Scientist: The target is the gamma subunit of a 2-oxoacid:ferredoxin oxidoreductase from Myxococcia, possibly just one domain of it, and the design is a 90-residue minibinder.

Target sequence: MLTRVRFGGLGGQGIVMAGSLLGEAATLAGLHAAGSNSYGAAARGTACRSDVVLSDVEIDYPHVTTADVLAVMSQAALDKYLPALAPGGLVFADDFSLRRAPEGNVAFHAVPATHVAVREFGSRQGANIVMLGVVLGATGVLAREPVEEAIRRTVRPRFHEANLRALALGFDLGRPLAAGGRS

Starting binder: MSKKEIKKMKKELKKLKKELKELEKDFKEIKKQGSKNKPVLIDLDMFLQKLNDYYDDAEEFLKKYDHPEAKEILAKMEKLYKGVEKFYNN

Predicted starting complex, target first:
Amino acid sequence: MLTRVRFGGLGGQGIVMAGSLLGEAATLAGLHAAGSNSYGAAARGTACRSDVVLSDVEIDYPHVTTADVLAVMSQAALDKYLPALAPGGLVFADDFSLRRAPEGNVAFHAVPATHVAVREFGSRQGANIVMLGVVLGATGVLAREPVEEAIRRTVRPRFHEANLRALALGFDLGRPLAAGGRS
Amino acid sequence: MSKKEIKKMKKELKKLKKELKELEKDFKEIKKQGSKNKPVLIDLDMFLQKLNDYYDDAEEFLKKYDHPEAKEILAKMEKLYKGVEKFYNN
């Protein structure tokens, strides 16, 4: 099984962190993983992307040119990356910054990742980890436990509690979407 | 502007200066690690999240008080954004 996951958003939305945690977690779970990131211009609000390929066999092509799962935190990222969604691919979008849903017959789910983070933590920080949790709960691409371990290994200890809580909240949001869920 | 308002403005400006110094210190520490392994990339991305938040504080201050030091603080934060992009792309 090979899955191509793309996180997209703006610089400072924690896009690289979400993708890096997923890639690390895949390795901890005994999968093969390959990741790459893209940062745009040095200006604030530039598009940012983090790609992860997960596989139970060796990865011959370690790039996400088309995505099986697209998780976005901005309208700009949705617009930019939707054309590279694979046939039958899934889209999860943080509803906070959405202005319009994608056109066409797209398996699309708007989720309240930023609203959950603000409600739970008083801050937009953590919304990226809620989005990561949604991906896990909705797709089953990876179990939650390896991602929790990746957080403990790679995130500074003072942020563990909040990020683990954000992941759990996102996972619970994602689970109802797994039932072949069209919203 | 009242004496009380001037005191509040000066306190907020001092906070912005402290925030900028914290950002500069944090980025220097990240660069010292040197390697772009997963923990360093996560630190840098969390730094960028903080930079966004502190940039918002400086913009809000500038809208309220239109102070030249806030413009200078924003300019230094812009240089930090460029430093982050350079680190990611090297």

Where does the binder sit?

Colleague: Its second helix lies across a glycine-rich target loop and the following helix, which carries Val16 and Met17. Nearby are the target's Tyr39, Arg44, Gln125, Arg156 and Phe159. All structures and binding outcomes here are computed, not measured.

Scientist: What happens with Asp43Trp + Asp45Tyr + Met46Phe + Glu59Lys, all in the binder's second helix?

Colleague: That mutant ranks far worse, with no reliable pose. It removes the acids paired with target Arg156 and Arg44, along with Asp45, which hydrogen-bonds to the target backbone at Ile15, Val16 and Met17. Three new aromatic side chains may also crowd the site.

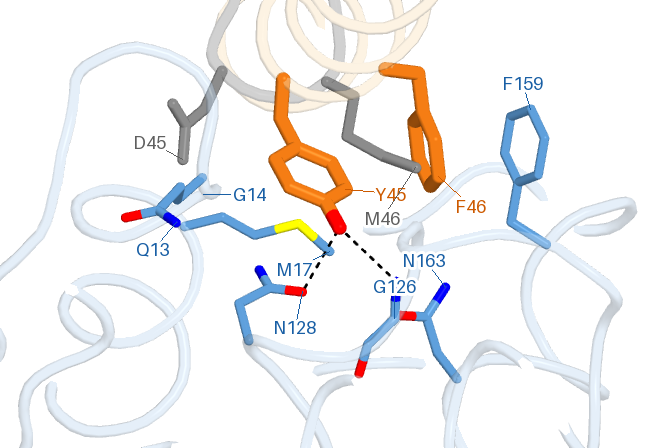
Asp45Tyr + Met46Phe near target Gly14, Met17 and Phe159, with old side chains gray, new ones orange and target residues blue. Dashes in these pictures mark polar contacts in a single prediction; a bond that most other predictions lack is treated as absent in the text.

Scientist: And Ile42Tyr + Met46Leu + Leu48Glu + Lys82Gln?

Colleague: It underperforms badly in silico, and its placement is uncertain. Originally, binder Ile42 rests against target Met17, Ser20, Leu21 and Thr154, Met46 against Met17 and Phe159, and Leu48 against Tyr39. Added bulk and charge may disrupt that packing.

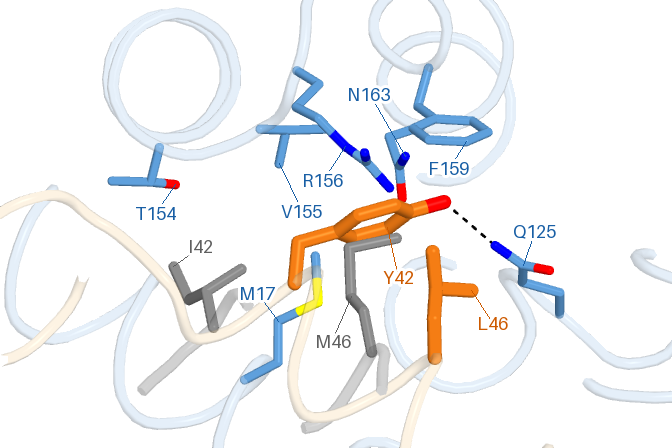
Ile42Tyr + Met46Leu beside target Met17, Thr154 and Phe159.

Scientist: How about Pro39Gly + Asp43Glu + Asp56Gly + Glu85Gln?

Colleague: The calculation strongly disfavors it and finds no convincing pose. The swaps alter residues touching target Thr154, Arg156, Arg44 and Ala41, respectively. Glycine at 56 cannot form a salt bridge, and two glycines could loosen the helix.

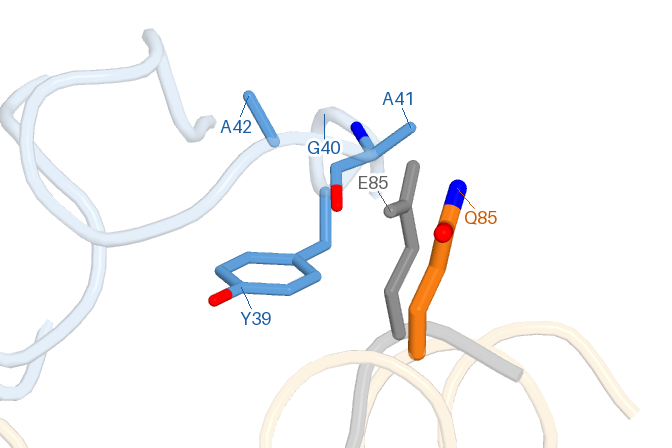
Glu85Gln beside target Tyr39, Ala41 and Ala42.

Scientist: What does Asp43Gln + Lys82Ala do?

Colleague: It ranks worse than the start. Binder residue 43 loses its salt bridge to target Arg156 and finds no stable replacement, while Ala82, in the third helix, only grazes target Ala42. The uncompensated loss may explain the drop.

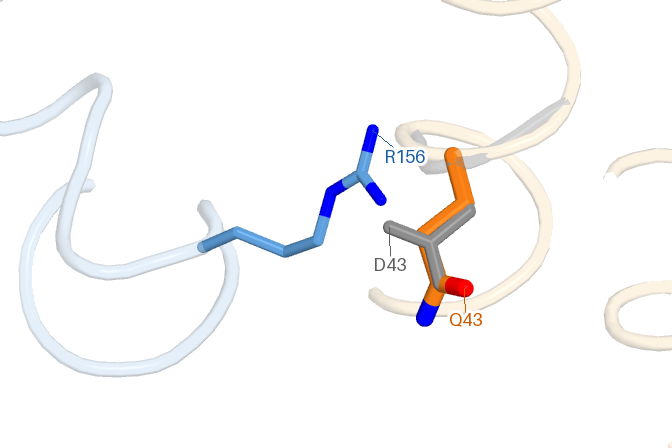
Asp43Gln beside target Arg156.

Scientist: And Asp45Glu + Met46Phe?

Colleague: The modelled interface deteriorates sharply, leaving no trustworthy pose. Both original residues lie against target Met17, so a longer acid beside a rigid ring may fit poorly, though their effects cannot be separated.

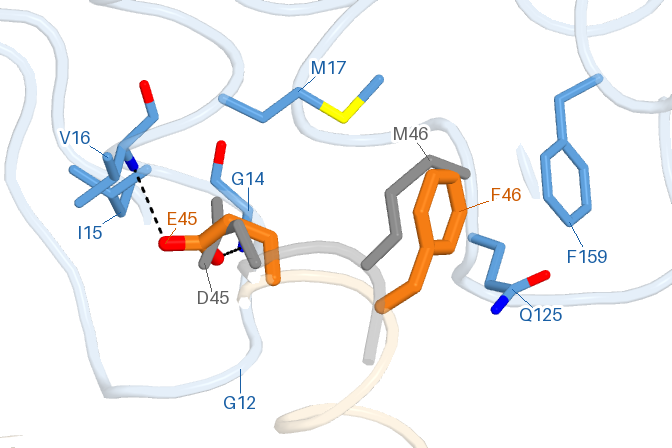
Asp45Glu + Met46Phe near target Ile15, Val16, Met17 and Phe159.

Scientist: What about Pro39Lys + Leu48Ala + Asp53Glu?

Colleague: This mutant outperforms the start in silico and becomes the current lead. Asp53 hydrogen-bonds only to target Gln125, whereas the longer Glu53 also reaches Ser123 and the backbone of Arg124 and Gln125. Lys39 keeps proline's contact with target Thr154. Ala48 gives up most of leucine's packing, while binder Val84 now meets target Tyr39. Glutamate's reach plausibly helps, but the three swaps share the credit.

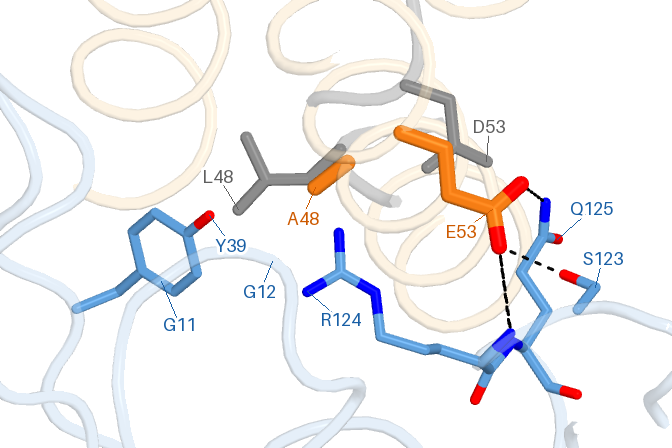
Asp53Glu + Leu48Ala with target Gly12, Tyr39, Ser123 and Gln125.

Scientist: On that background, how does Lys38Gln + Gln49Val + Lys50Val + Tyr88Met fare?

Colleague: The modelled interface improves, making this the current lead. Lys50 only brushes target Gln125, but Val50 settles against Phe159, a natural partner for a nonpolar side chain. Val49 keeps the Gln125 contact while leaving Gln13 and Gly14, Met88 covers Val16 and Tyr39 as tyrosine does, and Gln38 gives up a salt bridge to target Glu24. In the binder's first helix, Glu22 now pairs with target Arg158, and Asp26 with Arg156 and Arg158. These gains may outweigh the losses.

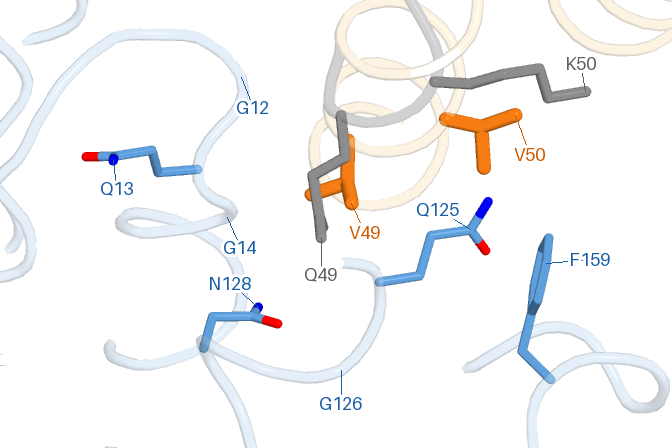
Gln49Val + Lys50Val near target Gly14, Gln125 and Phe159.

Scientist: What of Asp45Val + Met46Gln + Asp56Gln + Glu85Asn?

Colleague: It is disfavored against the current lead. Val45 still packs but cannot hydrogen-bond to the target backbone, Gln56 loses the salt bridges to target Arg44 and Arg124, and Asn85 loses the bond to Ala42's backbone. Gln46 adds a hydrogen bond to target Asn163, apparently too little compensation.

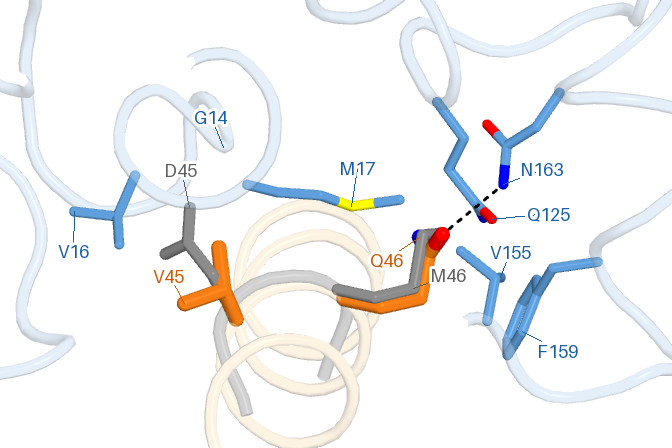
Asp45Val + Met46Gln near target Val16, Met17, Phe159 and Asn163.

Scientist: And Asp45Glu + Val49Gln?

Colleague: That ranks far worse. Locally, the contacts offer little explanation: Glu45 keeps aspartate's backbone bonds and adds one to target Tyr39, and Gln49 still touches target Gln125. However, the first helix's salt bridges to Arg156 and Arg158 vanish, so the longer side chains may shift the binder.

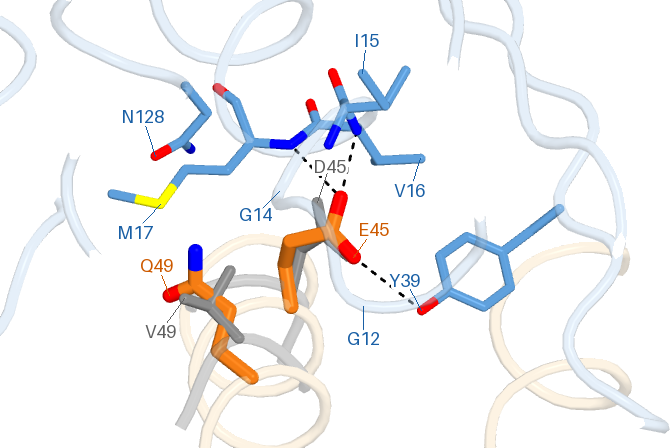
Asp45Glu + Val49Gln near target Ile15, Val16, Met17 and Tyr39.

Scientist: How does Asp43Gln + Met46Gln compare?

Colleague: The calculation favors it, and it becomes the current lead. Gln43 trades the salt bridge with target Arg156 for a hydrogen bond to Thr154's backbone, while still resting on the arginine. Gln46 preserves methionine's packing on target Met17 and Phe159 and adds a bond to Asn163. Each swap also appears in an earlier, lower-ranked mutant, so context matters. With binder Asp26 now pairing with Arg156, the charge at 43 may be dispensable.

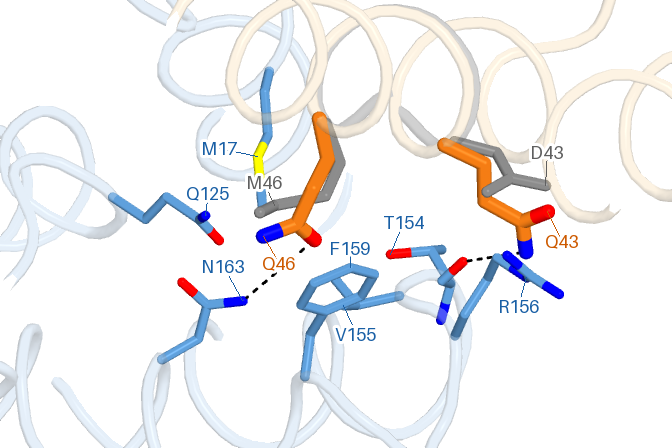
Met46Gln + Asp43Gln with target Thr154, Arg156, Phe159 and Asn163.

Scientist: What happens with Glu53Pro + Asp56Leu?

Colleague: It underperforms the current lead in silico. Pro53 loses the hydrogen bonds to target Ser123 and Gln125 and may distort the helix. Leu56 abandons the salt bridge to target Arg44 and merely skims Arg124. This polar patch seems to suit acids better.

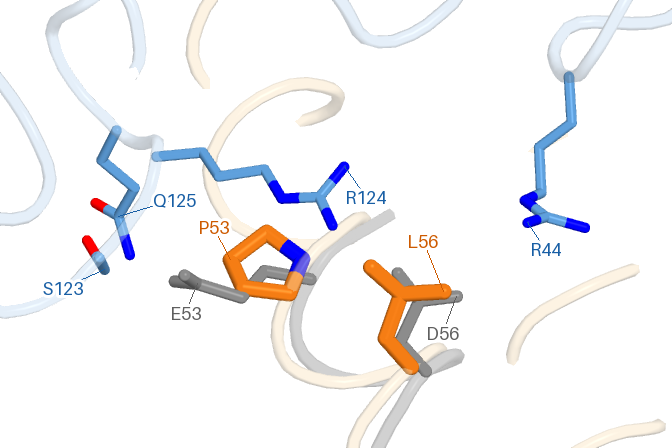
Glu53Pro + Asp56Leu near target Arg44, Ser123, Arg124 and Gln125.

Scientist: And Val40Ile + Ile73Val + Glu78Lys?

Colleague: The mutant ranks worse. These positions, in the second and third helices, have no lasting target contact before or after, so direct contacts do not explain it. Binder Glu22 loses its salt bridge to target Arg158, perhaps through a change in how the helices pack.

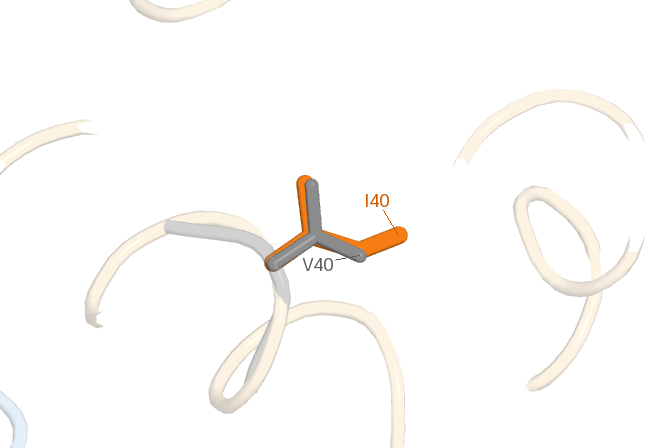
Val40Ile, with no target residue close enough to draw.

Scientist: What about Gln38Lys + Asp45Val + Val50Thr + Met88Tyr?

Colleague: The modelled interface deteriorates greatly. Val45 again forfeits the backbone hydrogen bonds, and Thr50 leaves target Phe159 to bond with Gln125. Lys38 rests against target Glu24, and Tyr88 stays on Tyr39. The changes at 45 and 50 are plausible causes, but neither is isolated.

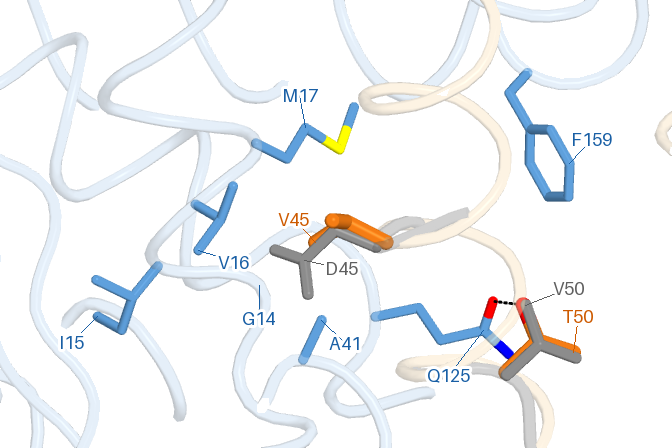
Asp45Val + Val50Thr near target Val16, Met17, Gln125 and Phe159.

Scientist: How does Gln33Gly + Ala75Lys do?

Colleague: It ranks about level with the current lead, which stays. These positions, in the first and third helices, make no steady target contact with either old or new side chains.

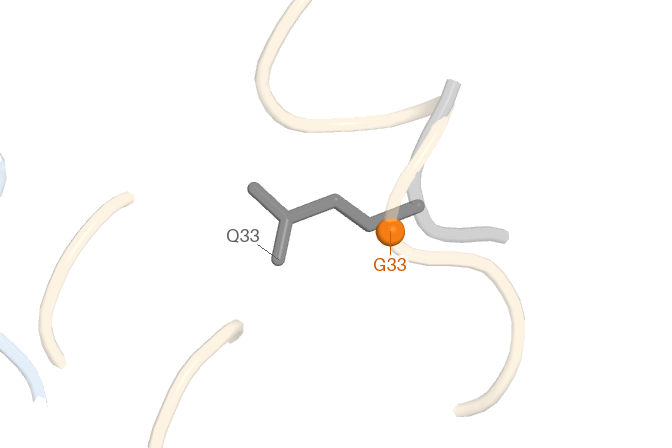
Gln33Gly, with no target residue within drawing range.

Scientist: And Gln33Gly + Phe47Leu + Asp57Asn?

Colleague: The prediction is essentially unchanged, so these swaps are not kept. Although 47 and 57 lie in the main contact helix, none of the three positions engages the target consistently, before or after.

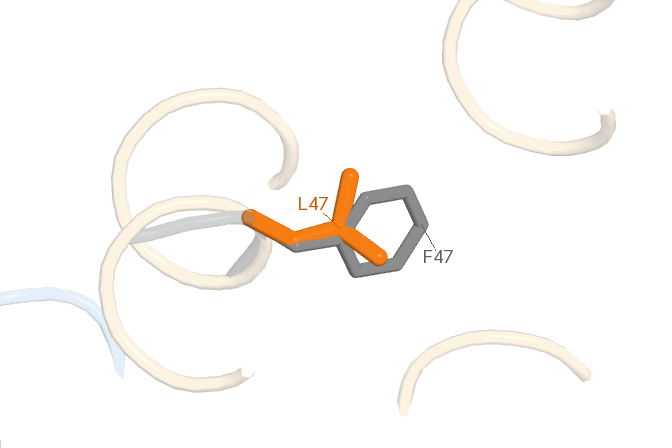
Phe47Leu, with no target residue near enough to show.

Scientist: What does Val49His + Met88Thr give?

Colleague: The calculation disfavors it. His49 keeps valine's contact with target Gln125 and adds hydrogen bonds to Asn128 and the backbone of Gly12 and Gly126, while Thr88 still touches Tyr39. But binder Gln46 loses its bond to target Asn163. Burying histidine, or shrinking residue 88, may cost more than the new bonds return.

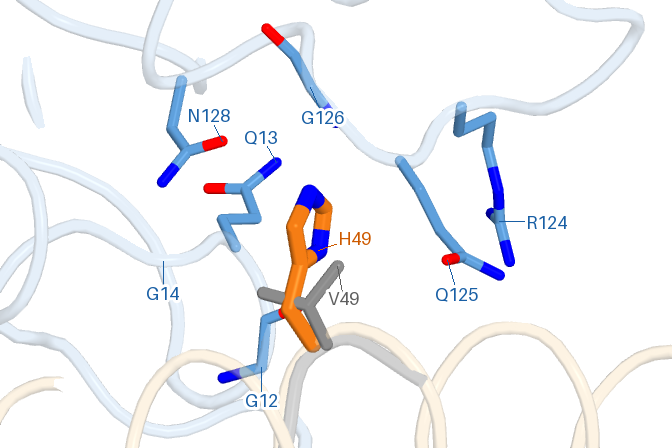
Val49His among target Gly12, Gln125, Gly126 and Asn128.

Scientist: Which design comes out best overall?

Colleague: The one carrying Lys38Gln + Pro39Lys + Asp43Gln + Met46Gln + Leu48Ala + Gln49Val + Lys50Val + Asp53Glu + Tyr88Met. It ranks far better than the start, and its predicted interface is confident.

Final binder: MSKKEIKKMKKELKKLKKELKELEKDFKEIKKQGSKNQKVLIQLDQFAVVLNEYYDDAEEFLKKYDHPEAKEILAKMEKLYKGVEKFMNN

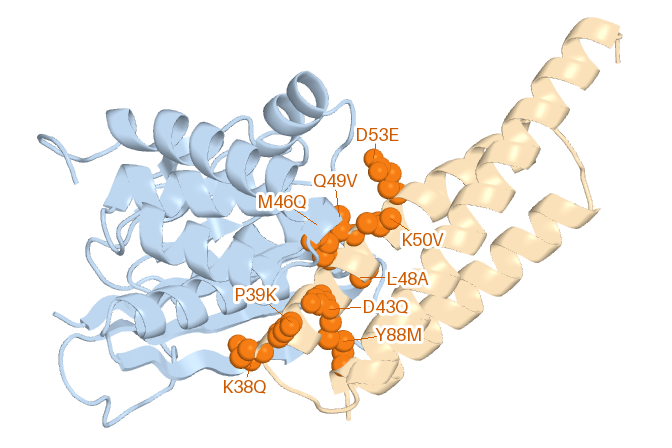
The whole final complex, with the target pale blue, the binder pale orange and side chains that differ from the start as orange spheres.

Scientist: So what does this target want from a binder?

Colleague: The predictions favor Asp45 at the center, bonding to the backbone of target Ile15, Val16 and Met17. Exposed backbone amides at the start of a helix naturally suit a short acid. Every mutant replacing it ranks worse, though it is never swapped alone.

Around it, they favor compact nonpolar side chains: Ile42 against target Leu21 and Thr154, Val49 against Gln125, and Val50 against Phe159. Met88 covers target Tyr39, and position 48 tolerates alanine. Together, Gln43 and Gln46 combine packing with hydrogen bonds to target Thr154 and Asn163.

At the edges, they favor acids: Glu53 for target Ser123 and Gln125, Asp56 and Glu59 for Arg44, and Glu22, Asp26 and Glu29 for Arg156 or Arg158.

Judging from grouped swaps, the calculations argue against aromatic bulk at binder positions 42, 43, 45 and 46, glycine or proline in the middle of the contact helix, and removing an arginine's acidic partner without a substitute. Extra hydrogen bonds alone do not guarantee better predicted binding.